The target is the Roadblock/LAMTOR2 domain-containing protein from Thiosocius teredinicola.

Target sequence: MNAKSNVKEVMNKKLKPILSELRNFSNDIEAAAVMSRDGINIASVMDDTVDPDRLGAMCASLLSLGDKTSAELKRGKLKQVLIEGEQGCILMVQIGQRAVLAVVSKPTSNLGMVFLEAKKTVKTIIDSKLI

Starting minibinder sequence: DEVTFDEALFYARLERYTRRAQRRLPGVRVDPAEFELPPGFRYEPAIGARRAAEVDRELAEATSAEEAQRIIRRHFREAARRGQ

The predicted pose of the binder on its target:
């Protein structure tokens, strides 16, 4: 067995149960992923219709623009980005300085609960010391 | 053995570039076992983004699987050696 080819999968196996619990928290949550700030996907729970590499690239671009916008308008260190569309939301919450939790949800009157659960998931990941 | 997030990111990037190169040049083969990461290896997203742009530019000009393999190996060996 090639231990080096397995390294990414080991991390995926450790993170995926945490992401699954988040996705199972609510029928409104359609997908969750952990990636680096520059868009490298490490773990995800999502339908096969989503390309993790494309999602990562889009999130990295949004976070970069968010950083610049927050700095320009003197709002400080970026904490999160929310994209709210007619068919749901994409929430990007930073995990420390180098990683991001992305959550995709349906339209919901309970968006506050999605935010709360996403933040709990970030805390779980940080406390696990996986990142 | 414990796997760090930084190590996972190194190999995830390598896989992404190998797969991308394979789509254009099917003979590309780069084995992750070719790379030994030093203790304390740390992946920095800002450095990763810059290196990605360099690799993208060079791979766009590659015309053979051998050339693409050399490009990928050179960049990832340098990243591994520098602890970045």
């Amino acid at each position: 067995m090639n231990a080096k080819s397995n390294v990414k999968e080991v991390m995926n196996k450790k993170l995926k149960p945490i992401l699954s619990e988040l996705r199972n928290f609510s029928n409104d949550i359609e997908a969750a992923a952990v990636m680096s700030r520059d868009g490298i996907n490490i773990a995800s729970v999502m339908d096969d219709t989503v390309d993790p590499d494309r999602l990562g690239a889009m999130c990295a671009s949004l976070l970069s623009l968010g950083d610049k916008t927050s700095a320009e308008l003197k709002r400080g260190k970026l904490k999160q980005v929310l994209i709210e569309g007619e068919q749901g939301c994409i929430l990007m919450v930073q995990i420390g300085q180098r990683a991001v939790l992305a959550v995709v949800s349906k339209p919901t009157s309970n968006l506050g609960m999605v935010f709360l659960e996403a933040k709990k998931t970030v805390k779980t990941i940080i406390d696990s010391k996986l990142i | 053995d414990e796997v760090t997030f930084d190590e996972a990111l190194f190999y995830a990037r390598l896989e992404r570039y190998t797969r991308r190169a394979q789509r254009r040049l099917p003979g590309v083969r780069v084995d992750p076992a070719e790379f030994e990461l030093p203790p304390g290896f740390r992946y920095e997203p800002a450095i990763g983004a810059r290196r990605a742009a360099e690799v993208d530019r060079e791979l766009a000009e590659a015309t053979s699987a051998e050339e693409a393999q050399r490009i990928i190996r050179r960049h990832f060996r340098e990243a591994a050696r520098r602890g970045q």

Every structure and binding change described here is a computed prediction, and none has been measured.

Would the F5->W variant bind the target less well than the starting design? No, it is predicted to bind better. In the binder's first helix, F5 rests against the target's M11, I42, A99 and I131. Tryptophan gives up M11 in this model but keeps the rest and reaches target V34, M35 and S36. Its larger ring probably fills this mostly hydrophobic pocket more fully. Although binder Y43 and P45 lose some contacts, W5 is carried forward.

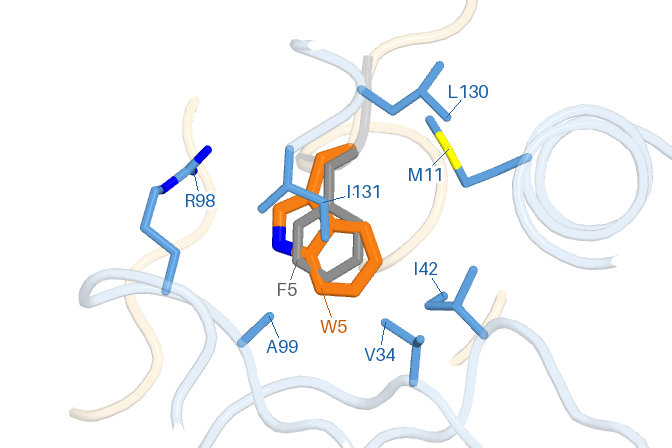
F5->W, with the old side chain in gray, the new one in orange and target residues including M11, V34, I42 and I131 in blue. Only one of the repeated predictions is pictured each time, with dashes for its possible hydrogen bonds; the text counts only contacts that most of the models share.

Is L9->V likely to strengthen binding? Yes, the prediction improves. One helical turn from W5, valine touches the same target residues as leucine did: S36, I40 and I42. Binder A8 now meets target I42, and binder P45 regains target R37 and R98, though binder E15 loses its salt bridge to target K8. The shorter side chain may let the helix settle closer. V9 joins W5 in the best design so far.

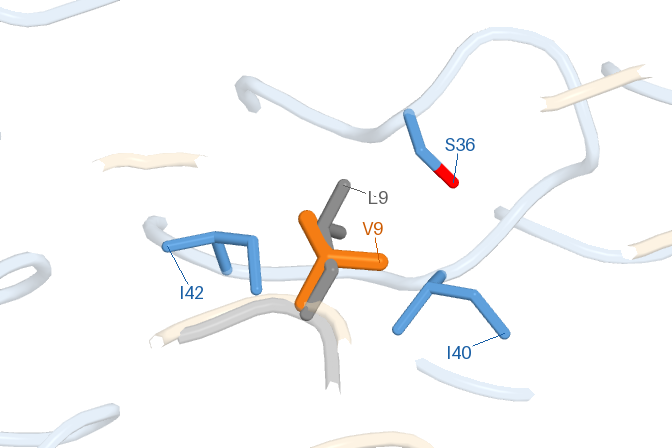
L9->V beside target S36, I40 and I42.

Does V9->I/R42->L compromise binding? Yes, predicted binding is weaker, so neither substitution stays. Isoleucine keeps valine's contacts with target S36, I40 and I42. Replacing the binder's loop residue R42 removes a positive charge near target R98, which sounds helpful, but leucine finds no lasting partner. Binder R16, D31 and P32 also lose contacts. This round cannot separate the effects of the two substitutions.

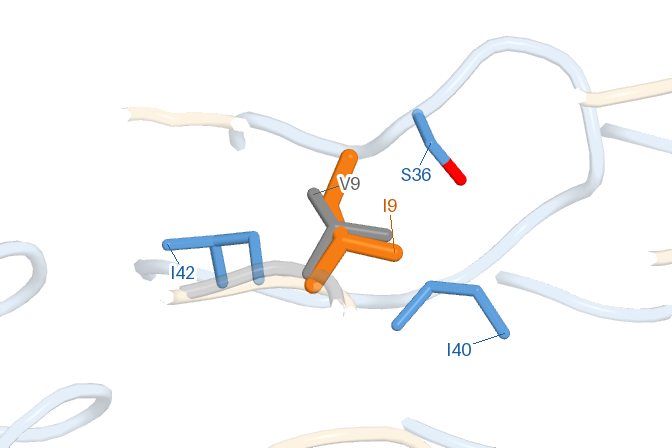
V9->I beside target S36, I40 and I42.

Would dropping V3->N from the panel mean missing a better binder? No, drop it; predicted binding declines. In the binder's opening loop, V3 lies against V7 and V10 on a target helix. Polar asparagine holds neither, probably because it is a poor match for that greasy surface.

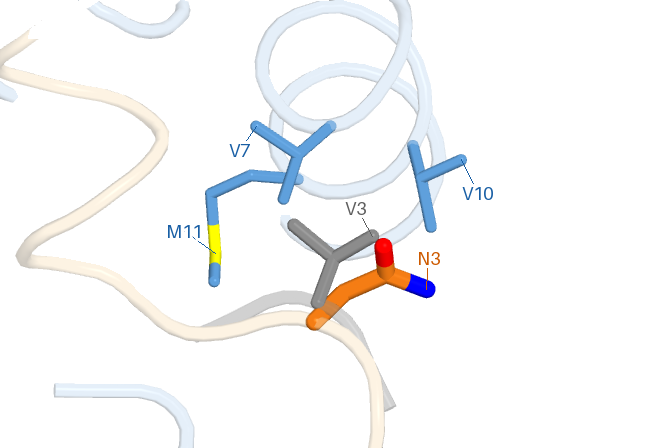
V3->N near target V7, V10 and M11.

Would Y17->M bind less well than the best design so far? No, it is expected to bind about as well. Position 17 is in the binder's first helix, but neither side chain stays in touch with the target. Neighboring R16 loses its contact with target I40 at no clear cost, and the substitution is not taken up in this round.

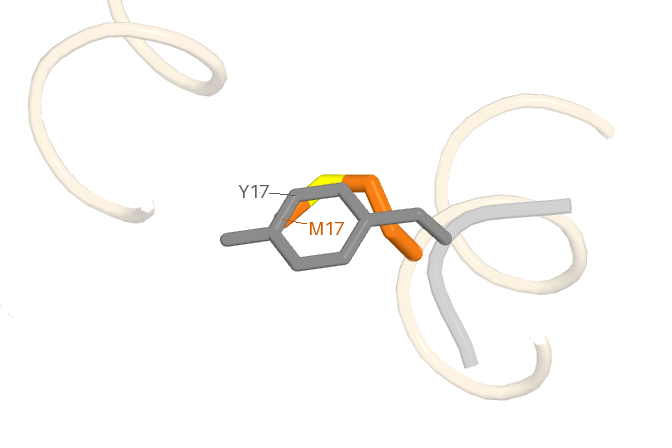
Y17->M, with no target residue close enough to draw.

Is A8->D/P45->K likely to strengthen binding? No, it is predicted to weaken it greatly, and the pair is discarded. A8, in the binder's first helix, tucks against target M11 and I42. Aspartate trades I42 for target K8 and hydrogen bonds to the M11 backbone, but putting a charge in such a hydrophobic spot may be costly. In the second helix, lysine loses proline's hold on target R37, D38 and R98. New salt bridges elsewhere do not compensate, and either substitution could be responsible.

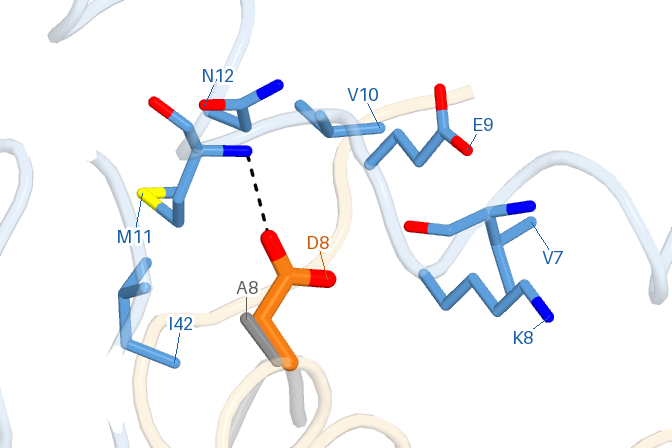
A8->D among target residues including K8, M11 and I42.

Does P32->L/A52->S compromise binding? No, modelled binding is about the same. In a binder loop, leucine covers target K4 and S5 as proline did, suggesting that either nonpolar side chain can serve. Position 52, in the second helix, has no stable target contact before or after. The best design so far is unchanged.

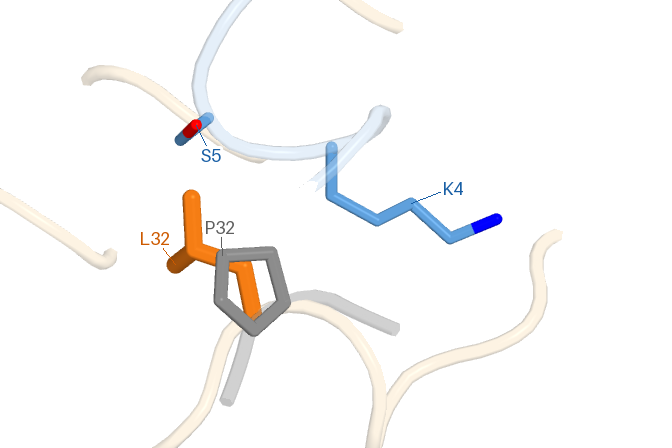
P32->L beside target K4 and S5.

Would leaving out Y11->L mean missing a better binder? No, leave it out; computed binding falls. From the binder's first helix, both side chains reach target K4 and V7, but binder R16 loses its hydrogen bond to the backbone of target G39. The broad tyrosine ring may cover its patch better, though the contacts do not settle the cause.

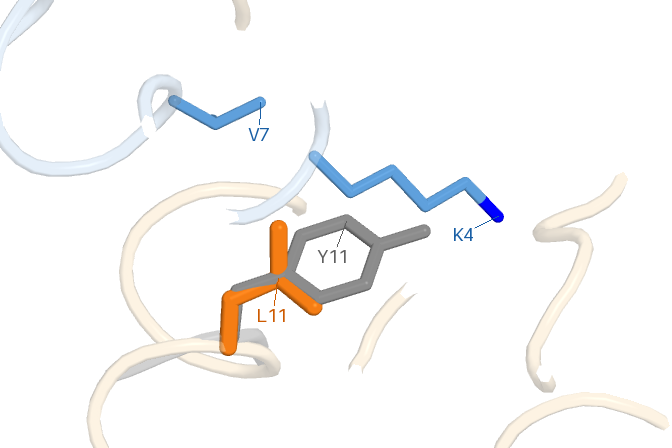
Y11->L beside target K4 and V7.

Would W5->F bind less well than the best design so far? Yes, less well by prediction, so W5 stays. Here tryptophan's contacts include target M11, L15, V34 and M35, all of which phenylalanine loses while picking up target R98. This reversal of the first round supports the idea that the pocket prefers the larger ring.

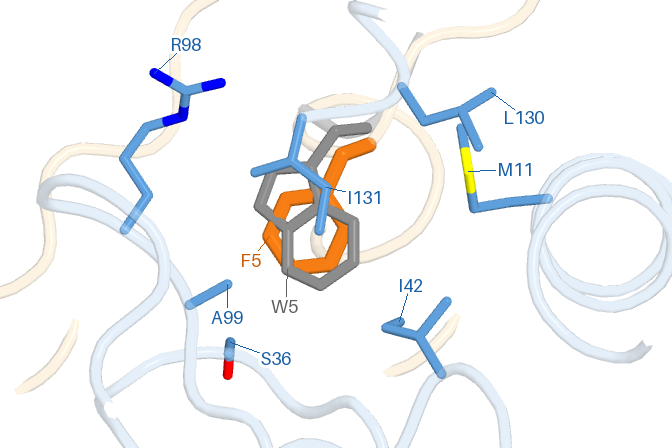
W5->F among target residues including M11, S36, I42 and R98.

Is Y43->F likely to strengthen binding? No, it is predicted to weaken it. The binder's loop residue Y43 leans on target D38 and hydrogen bonds to it. Phenylalanine, lacking the hydroxyl, loses both interactions and makes a backbone hydrogen bond to target R98 instead. Binder P45 also comes away from target D38 and R98. The hydroxyl probably helps position this stretch, and Y43 is retained.

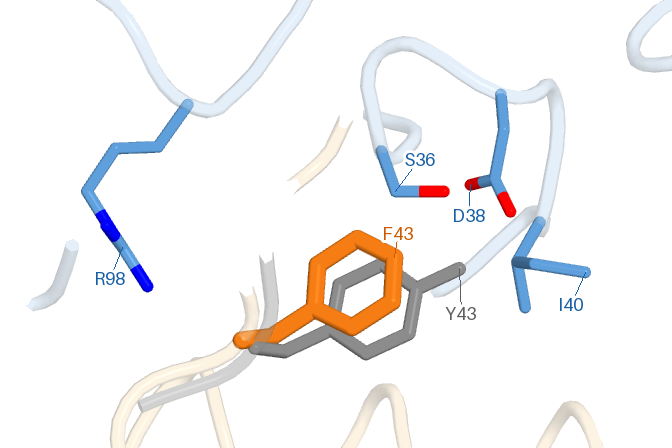
Y43->F near target S36, D38, I40 and R98.

Does Y17->M/A52->S compromise binding? It doesn't; predicted binding strengthens, and both substitutions are carried forward. Neither position, in the binder's first and second helices respectively, holds the target before or after. However, binder A49 gains a backbone hydrogen bond to target D38, while binder R16 lets go of target G39 and I40. Y17->M alone was neutral, as was A52->S alongside P32->L. Together they may adjust how the helices sit, but that is an inference.

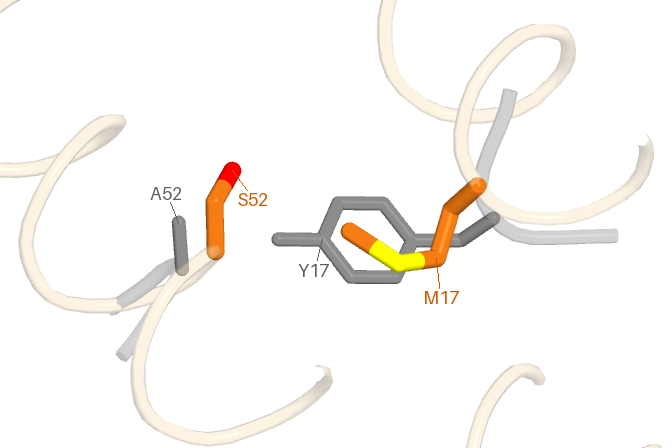
Y17->M/A52->S, with no target residue close enough to draw.

Would dropping E2->D mean missing a better binder? No, it is predicted to bind about the same, so E2 remains. In the binder's opening loop, glutamate only grazes target K14. The shorter aspartate keeps the charge and has no lasting contact, apparently giving up little.

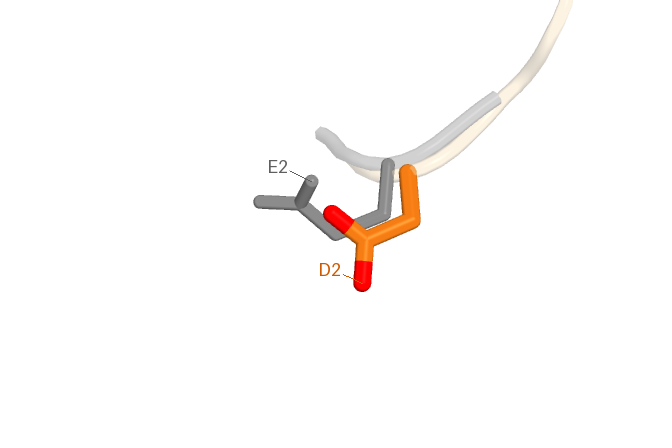
E2->D, with no target residue near enough to show.

Would W5->L bind less well than the best design so far? Yes, far less well in the model, and it is set aside. Leucine touches only target R98 and I131, losing tryptophan's contacts with M11, V34, M35, S36, I42 and A99. Binder E7 gains a salt bridge to target K4 without rescuing the result. Being hydrophobic seems insufficient when a side chain is too small for the pocket.

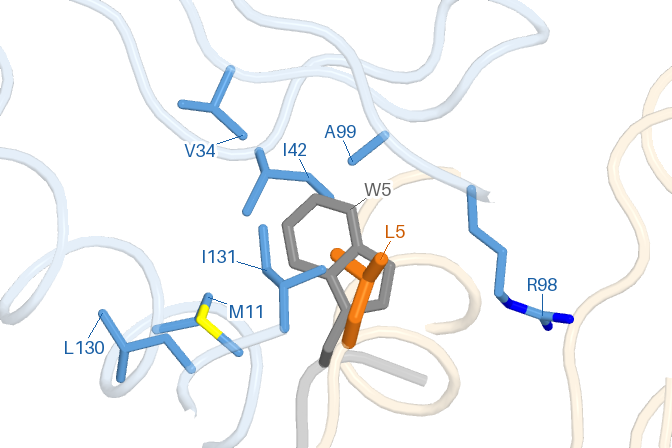
W5->L among target residues including V34, I42, R98 and I131.

Is W5->M/A49->Y likely to strengthen binding? No, predicted binding is much weaker, and neither substitution is kept. Flexible methionine replaces the ring in the pocket, while bulky tyrosine replaces the second-helix alanine whose backbone bonds to target D38. The variant cannot be placed reliably on the target, so there are no new contacts to interpret, and neither substitution can be singled out.

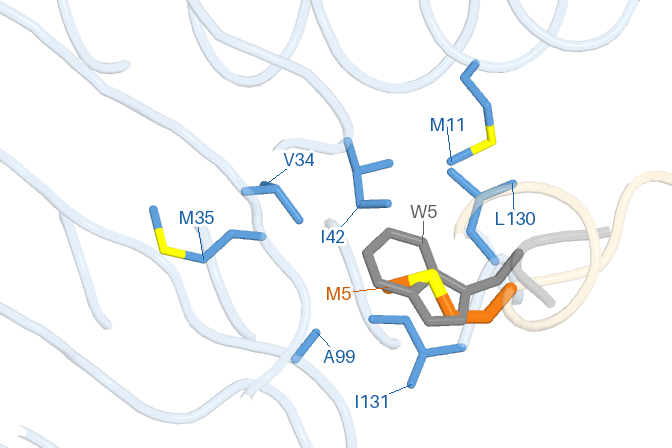
W5->M with target residues including M11, V34, M35 and I42.

Does E2->Q compromise binding? No, predicted binding is intact, though no better, so E2 stays. Glutamine removes the negative charge and the glancing contact with target K14. Taken with the aspartate result, this suggests that neither charge nor length matters much at this binder loop position.

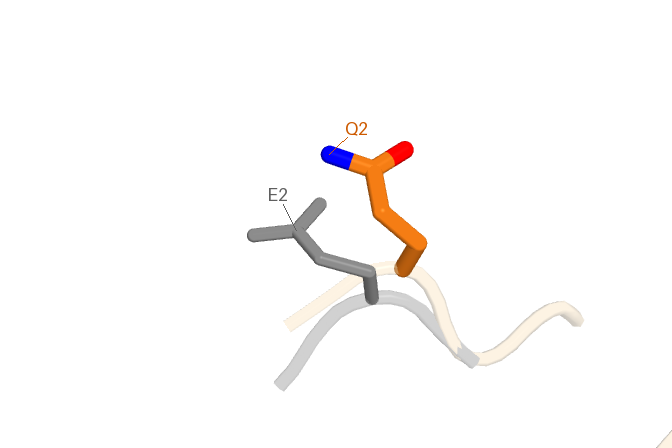
E2->Q, with no target residue close enough to draw.

Would skipping F35->M mean missing a better binder? No, it is expected to bind about the same. The binder's loop residue F35 just brushes target K4, and methionine makes no stable contact. The ring seems to add little to the interface, and the design keeps F35.

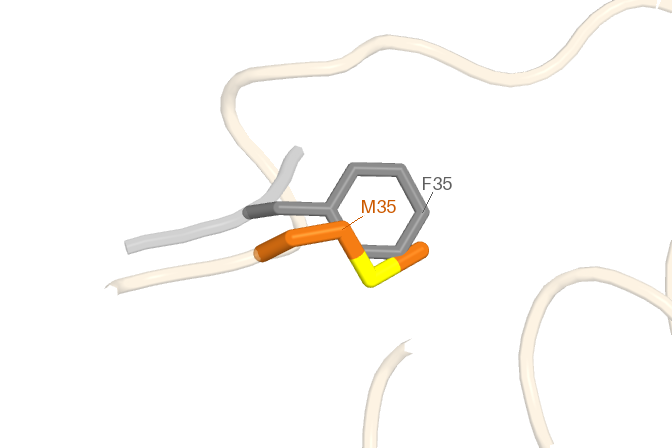
F35->M, with no target residue near enough to show.

Would D1->A bind less well than the best design so far? No, about as well by prediction. The binder's first residue has only a marginal contact with target K14, which alanine lacks. An attraction between charges at a chain end probably counts for little here, and the substitution is not adopted.

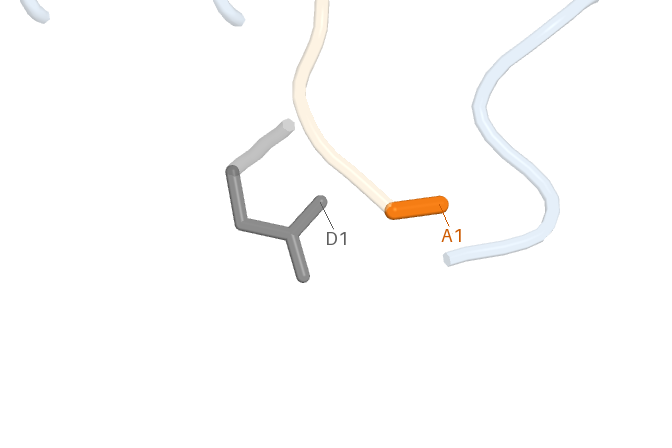
D1->A, with the old binder laid onto the new pose and no target residue close enough to draw.

Is W5->L/R16->K likely to strengthen binding? No, it is predicted to weaken it sharply, and the pair is dropped. In the binder's first helix, K16 keeps arginine's positive charge and its contact with target D53, while L5 again reaches only target R98 and I131. Since W5->L alone caused a large decline, the underfilled pocket is the likeliest explanation.

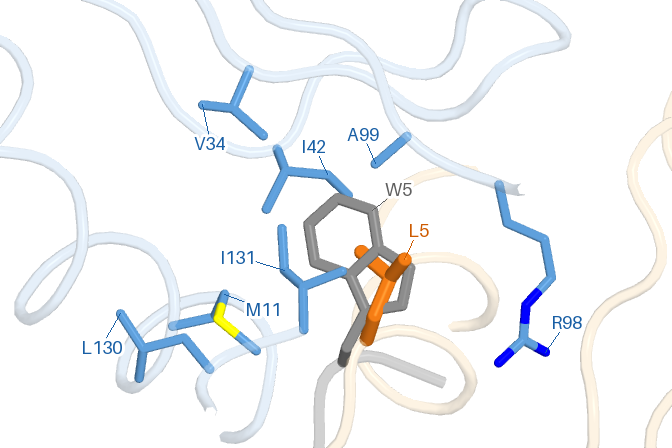
W5->L with target residues including M11, I42, R98 and I131.

The best design overall carries F5->W/L9->V/Y17->M/A52->S. It is predicted to bind far better than the start, with a confidently modelled interface.

Final sequence: DEVTWDEAVFYARLERMTRRAQRRLPGVRVDPAEFELPPGFRYEPAIGARRSAEVDRELAEATSAEEAQRIIRRHFREAARRGQ

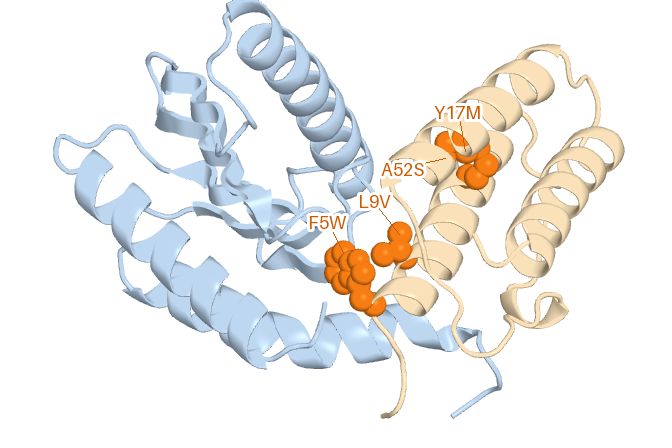
The final complex, with the target in pale blue, the binder in pale orange and the side chains that differ from the start as orange spheres.

So what does this target want? Above all, the predictions favor tryptophan at binder position 5, filling the pocket formed by target M11, V34, M35, S36, I42, A99 and I131. Around it, they favor a hydrophobic V3 against target V7 and V10, a compact V9 against target S36, I40 and I42, and an aromatic Y11 over target K4 and V7.

Target D38 is another focus, engaged by the hydroxyl-bearing binder Y43, by P45 and by the backbone of A49. Binder D6, R19 and R23 form salt bridges with target R98, D53 and D51 respectively, though no round tests them. Away from the interface, binder M17 and S52 are favored together, while positions 1, 2 and 35 tolerate the substitutions tried.

The predictions argue against shrinking binder position 5, making position 3 polar, swapping the ring at 11 for leucine or removing the hydroxyl at 43. Less certainly, because they were changed together, they also favor keeping A8 and P45 small and uncharged.